Q: How does a nanobody grip a largely helical surface where greasy leucines, a valine and a phenylalanine lie beside charged arginines? That is the problem posed by this site on an FCD domain-containing protein from Jiangella.

The target sequence, possibly one domain of the protein: MSTPDALPHPLGTLFADILAARAERRRQAAQKVFDPGAQGAALRESLRALEAYAEALERRRWPVPRQIQQDIRLHRALCQVLRH

The starting nanobody: QVKLEESGGGLVQAGGSLRLSCAASGRTLSLDDVGWFRQTPGKERELVAAILWGGRSIHYADSVKGRFTISRDNAKSTVYLQMNSLKPEDTAVYYCAAIFGDLDGSYWGPGTQVTVSS

A: It has to cover nonpolar side chains without leaving polar groups stripped of water and unpaired. Every structure and outcome here is a computed prediction, not a measurement. Numbering runs sequentially along each chain, without an antibody scheme.

Q: Weaker or stronger: the binder with A97D+I99L+S106G, all in CDR3?

A: The starting design has no reliable pose, so the old residues have no assignable contacts. The prediction is weaker. This candidate cannot be placed reliably either, leaving the loss unexplained, and the start remains the current lead.

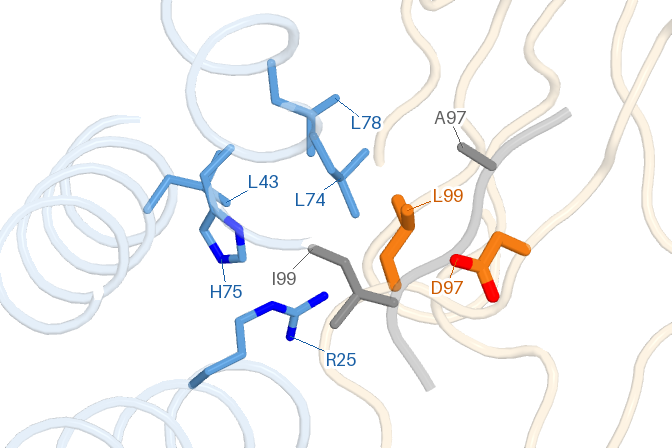
I99L and A97D near target R25, L43, L74, H75 and L78, with old side chains gray, new ones orange and target residues blue. In every panel, a dashed line is a polar contact in that particular model; the text counts only contacts that most of the models share.

Q: Evaluate the effect on affinity of L52H+S57L+D104G, which changes CDR2 twice and CDR3 once.

A: Predicted affinity decreases. With the placement uncertain both before and after, no contact can explain why, and the mutations are dropped.

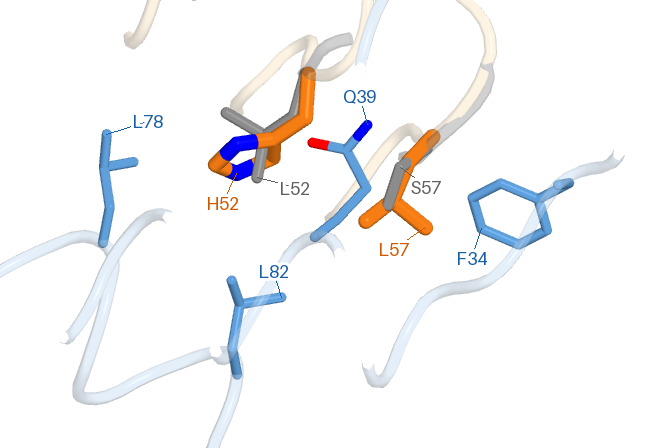
L52H and S57L with target F34, Q39, L78 and L82.

Q: Is W53R, in CDR2 of that same unplaced binder, a gain or a loss for binding?

A: Seemingly a large gain, as modelled. A defined pose appears, with binder R53 hydrogen bonding to the backbone of target Q28, A29 and Q31 and resting against A29 and F34. Arginine is flexible and offers several hydrogen bond donors, which plausibly helps settle the loop. This becomes the current lead.

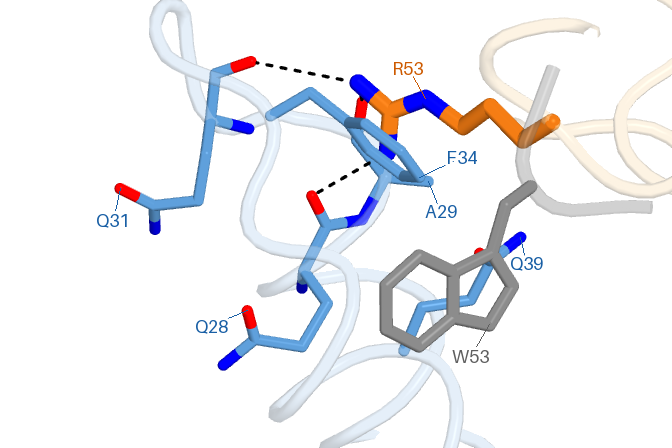
W53R with target Q28, A29, Q31 and F34, the old binder laid onto the new pose.

Q: In CDR3, D104 lies against target R22 and forms a salt bridge with R26. Does D104G leave affinity intact?

A: No, predicted affinity drops. Glycine only grazes those arginines, and binder F100 and L103 lose their backbone hydrogen bonds to target R25. A new salt bridge from binder D33 to R25 apparently cannot compensate in this setting. The current lead stands.

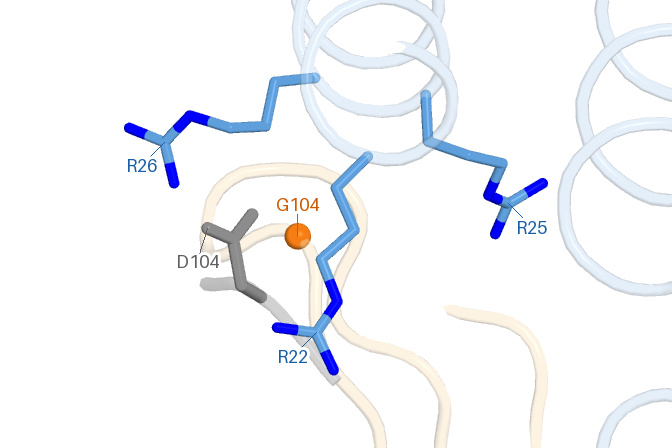
D104G with target R22, R25 and R26.

Q: In CDR1, D32 pairs with target R25. In CDR3, A98 brushes target L74, while S106 hydrogen bonds to Q67 and D71 and sits against L74. Weaker or stronger with D32Y+A98R+S106D?

A: Weaker, by prediction, so none is kept. The pose shifts, and no new residue holds a steady contact. Losing the salt bridge or bringing an acid toward target D71 could each hurt, but their effects cannot be separated.

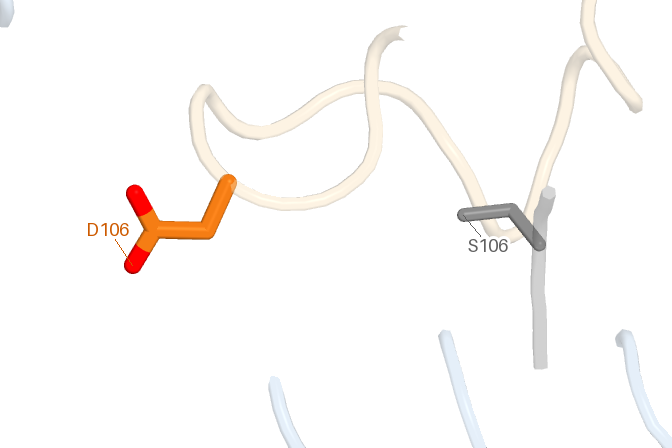
S106D, with the old binder laid onto the new pose and no target residue near enough to draw.

Q: The backbone of CDR3's L103 hydrogen bonds to target R25, and binder G105 skims R22 and D71. What does L103E+G105R do to affinity?

A: Computed affinity decreases sharply, and the binder no longer has a dependable pose. The loop may be unable to accommodate both charged side chains in this background, though there are no contacts to confirm that. The current lead still carries only W53R.

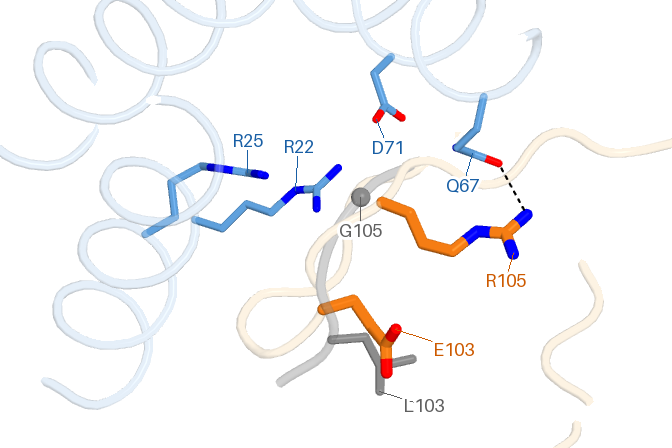
G105R and L103E with target R22, R25, Q67 and D71.

Q: Binder R53 holds the target backbone, and G101 in CDR3 lightly meets target R25, R26 and A29. Is R53W+G101T a gain or a loss?

A: A predicted loss, and it is set aside. Tryptophan leans on target F34, Q39 and L82 but makes none of arginine's hydrogen bonds, while threonine adds little contact. The salt bridge to target R25 passes from binder D32 to D33. The new packing probably fails to replace what arginine supplies.

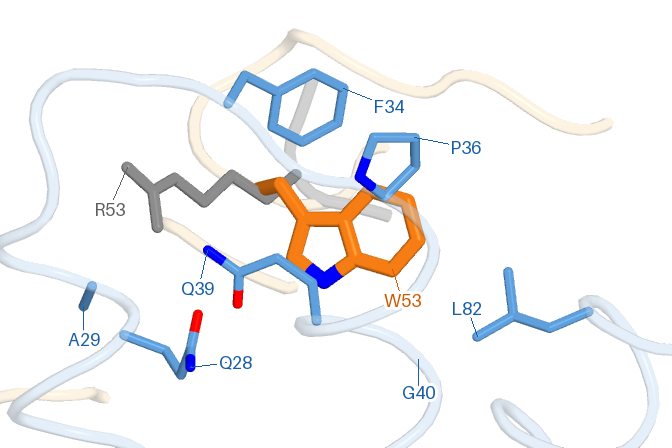
R53W with target Q28, A29, F34, Q39 and L82.

Q: Does R53W+G54S+G101T leave affinity intact? It also replaces a CDR2 glycine that just reaches target F34.

A: No, modelled affinity falls far below that of the current lead, which stays. Binder W53 spreads over target Q28, A29, F34, P36 and Q39, again without the backbone bonds. S54 finds no lasting partner, and T101 only grazes target R26. Glycine at 54 may allow a turn that serine strains.

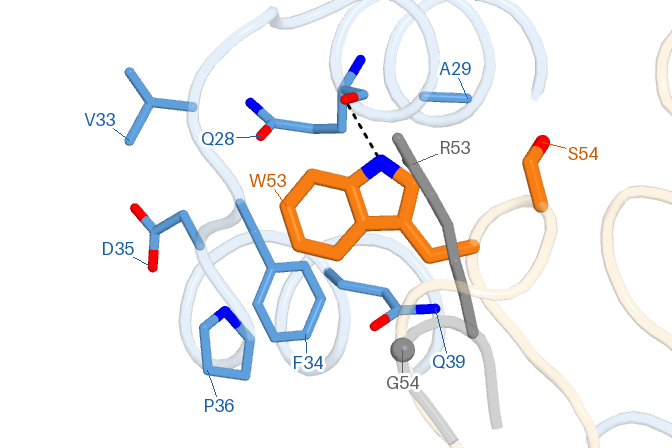
R53W and G54S with target Q28, A29, F34, P36 and Q39.

Q: Binder F100 and L103 both bond to target R25 through their backbones, with G101 lightly engaged between them. Weaker or stronger with F100V+G101S+L103Y?

A: Much weaker in the prediction. S101 rests on target R26, but V100 and Y103 hold nothing steadily, and binder D32 loses its salt bridge. Releasing target R25 is a likely cost, though no single mutation can be blamed. All are discarded.

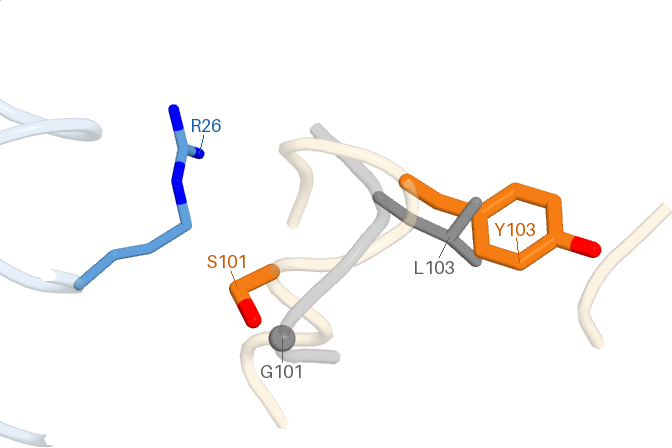
G101S and L103Y with target R26, the old binder laid onto the new pose.

Q: Binder L52 nestles among target L43, L78, V81 and L82, D104 pairs with R26, and G105 makes only glancing contact. Evaluate L52F+D104G+G105R.

A: Predicted affinity increases, making this the current lead. F52 covers target L78, V81 and L82, and framework L47 gains contact with V81. G104 scarcely engages, while R105 lies against target Q67 and R22 despite the latter's like charge. Since D104G alone hurts, aromatic packing or a rearranged CDR3 presumably outweighs the lost salt bridge, but the credit belongs to the set.

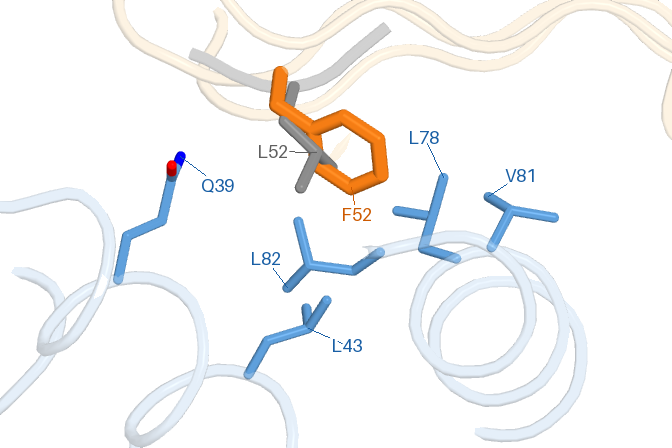
L52F with target L43, L78, V81 and L82.

Q: Binder L103 now only brushes target R22 and R26. Is L103E a gain or a loss?

A: A computed gain, and it is carried forward. Glutamate touches those arginines just as lightly, so longer-range attraction is a possible reason. Elsewhere, binder R56 settles on target F34, while R53 leaves F34 and Q28 and packs against Q39. The current lead now contains L103E+G105R, the pair that fares so badly without L52F+D104G, so background matters.

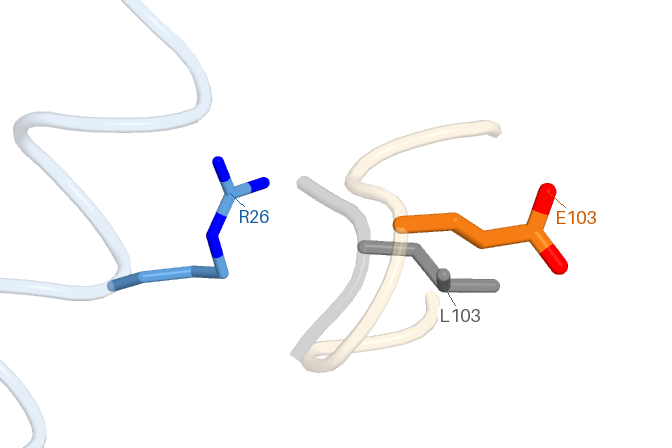
L103E with target R26.

Q: Binder F52 covers the nonpolar patch around target L78, R53 contacts A29 and Q39, and G104 skims R22 and D71. Does F52Y+R53K+G104S leave affinity intact?

A: No, expected affinity drops, and the current lead stays. The binder adopts a different pose, with Y52 against target L11, G12 and W62 and hydrogen bonded to the target's Y53. Binder K53 has no stable partner, and S104 grazes target R59 and R60. Together, these modest changes seem to undermine the original fit.

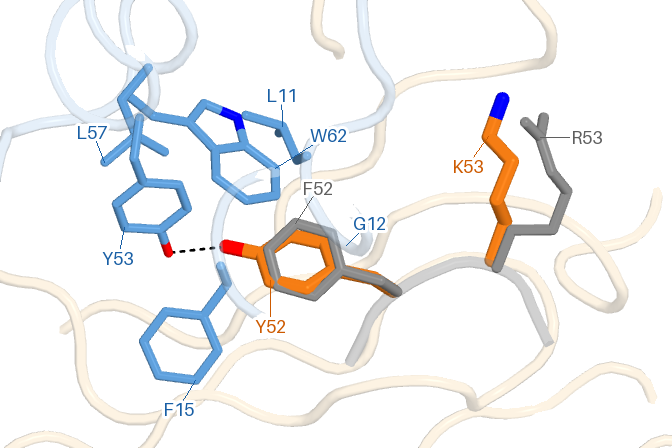
F52Y and R53K with target L11, G12, Y53 and W62, the old binder laid onto the new pose.

Q: In CDR3, I99 sits against target L74 and H75. Weaker or stronger with I99L?

A: Far weaker, as predicted, so isoleucine stays. Leucine keeps those neighbours and adds target R25 and L78, but framework W108 loses its hydrogen bond to the backbone of target Q70. Moving the side chain's branch point may disturb the surrounding fit. Touching more residues need not mean fitting better.

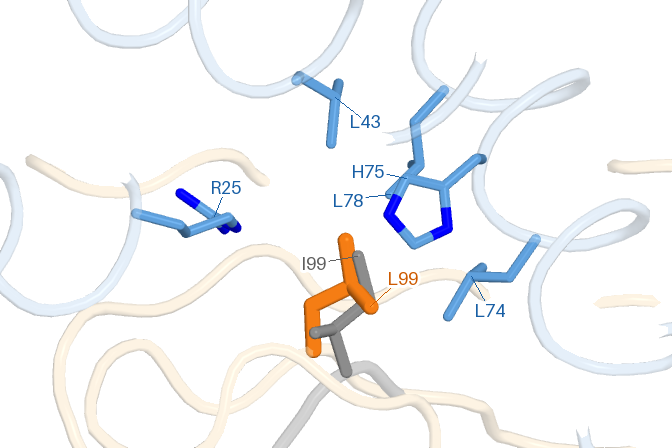
I99L with target R25, L74, H75 and L78.

Q: D102 in CDR3 makes only faint contact with target R26. How does D102P affect affinity?

A: Modelled affinity decreases greatly, and the mutation is dropped. Proline's backbone accepts a hydrogen bond from R26, but binder W108 loses its bond to target Q70, and R53 its packing against Q39. The rigid ring may distort the loop, and removing an acid near arginines could add to the cost.

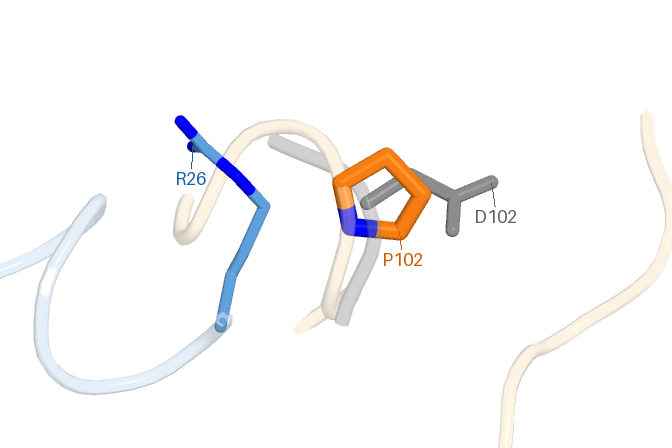
D102P with target R26.

Q: Is D102Y+R105K+Y107F a gain or a loss? Besides that aspartate, it changes CDR3's R105, which rests on target Q67, and Y107, which just reaches it.

A: Seemingly a loss, going by the prediction. Y102 lies against target R26, K105 keeps Q67, and F107 has no persistent contact. These contacts do not explain the result, although the lost negative charge is again a suspect. The current lead is unchanged.

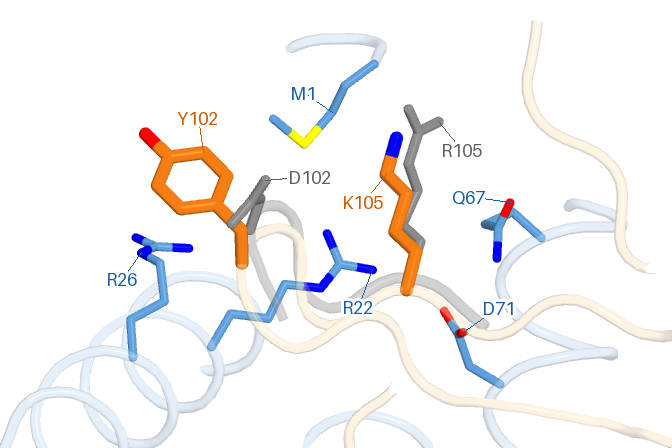
R105K and D102Y with target R22, R26, Q67 and D71.

Q: Neither S57 in CDR2 nor F100 in CDR3 holds the target steadily in the current lead. Does S57L+F100I leave affinity intact?

A: Predicted affinity actually increases, and both mutations are kept. Binder L57 lies across target F34 and P36, while I100 stays unengaged, and binder R53 is no longer close to the like charge of target R25. New nonpolar packing is a plausible reason, but no candidate isolates S57L.

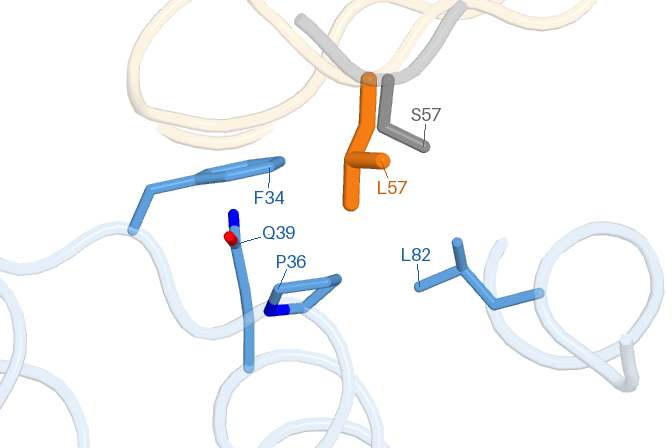
S57L with target F34, P36, Q39 and L82.

Q: Binder F52 still covers target L78, V81 and L82, R105 rests on Q67 near R22, and Y107 brushes Q67. Weaker or stronger with F52H+R105G+Y107F?

A: Much weaker, the prediction says, so none is retained. H52 leaves the patch for target F34, G105 only skims R22 and D71, and F107 holds nothing steadily. Binder R53 also loses its backbone bond to target Q39, and L57 loses P36. The more polar histidine probably suits the patch poorly, though the other mutations may contribute.

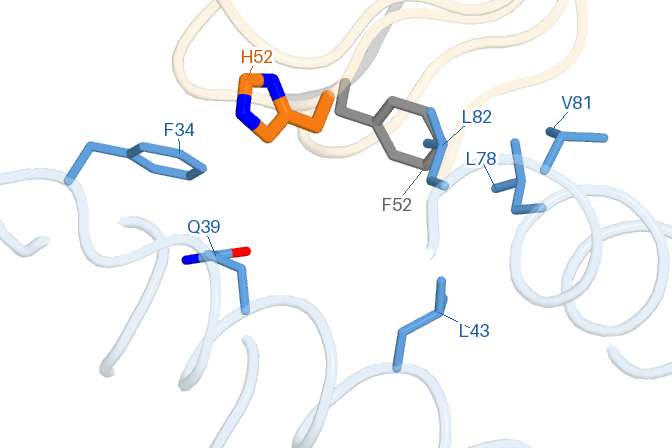
F52H with target F34, L78, V81 and L82.

Q: Which design comes out best overall?

A: The one carrying L52F+W53R+S57L+F100I+L103E+D104G+G105R. It has a confidently modelled interface and is predicted to bind far better than the start.

Its sequence: QVKLEESGGGLVQAGGSLRLSCAASGRTLSLDDVGWFRQTPGKERELVAAIFRGGRLIHYADSVKGRFTISRDNAKSTVYLQMNSLKPEDTAVYYCAAIIGDEGRSYWGPGTQVTVSS

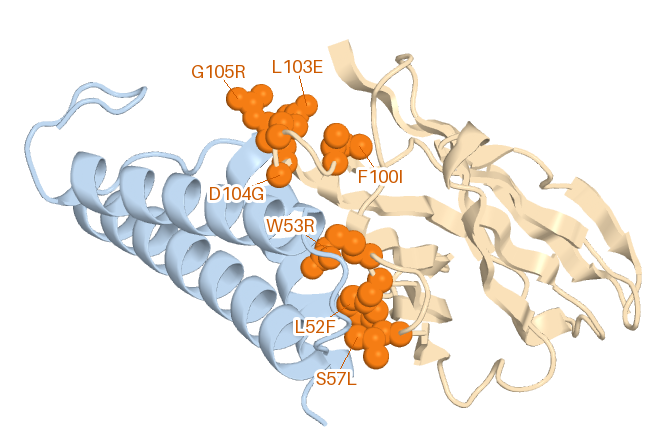
The whole final complex, with the target pale blue, the binder pale orange and side chains that differ from the start as orange spheres.

Q: What does this target want from a binder?

A: The predictions favor nonpolar cover for the target's greasy surfaces. Binder F52 lies over L78, V81 and L82, with L47 and H59 also meeting V81. Binder F37, A97 and W108 gather around target L74, and L57 covers F34 and P36. Shape matters too, with isoleucine strongly preferred to leucine at binder position 99.

Among polar residues, they favor arginine over tryptophan at binder position 53 and, in the later background, glutamate at 103, each supported by a single mutation. The best design also keeps the acids D32 and D33 paired with target R25, the small S106 hydrogen bonded to Q67 and D71, and W108 bonded to the backbone of Q70.

They disfavor proline at binder position 102, along with combinations that put a more polar ring at 52, remove the acid at 32 or 102, or place an acid at 106. Glycine at 104 and arginine at 105 are favored only together and alongside F52, so neither should be assumed to help on its own.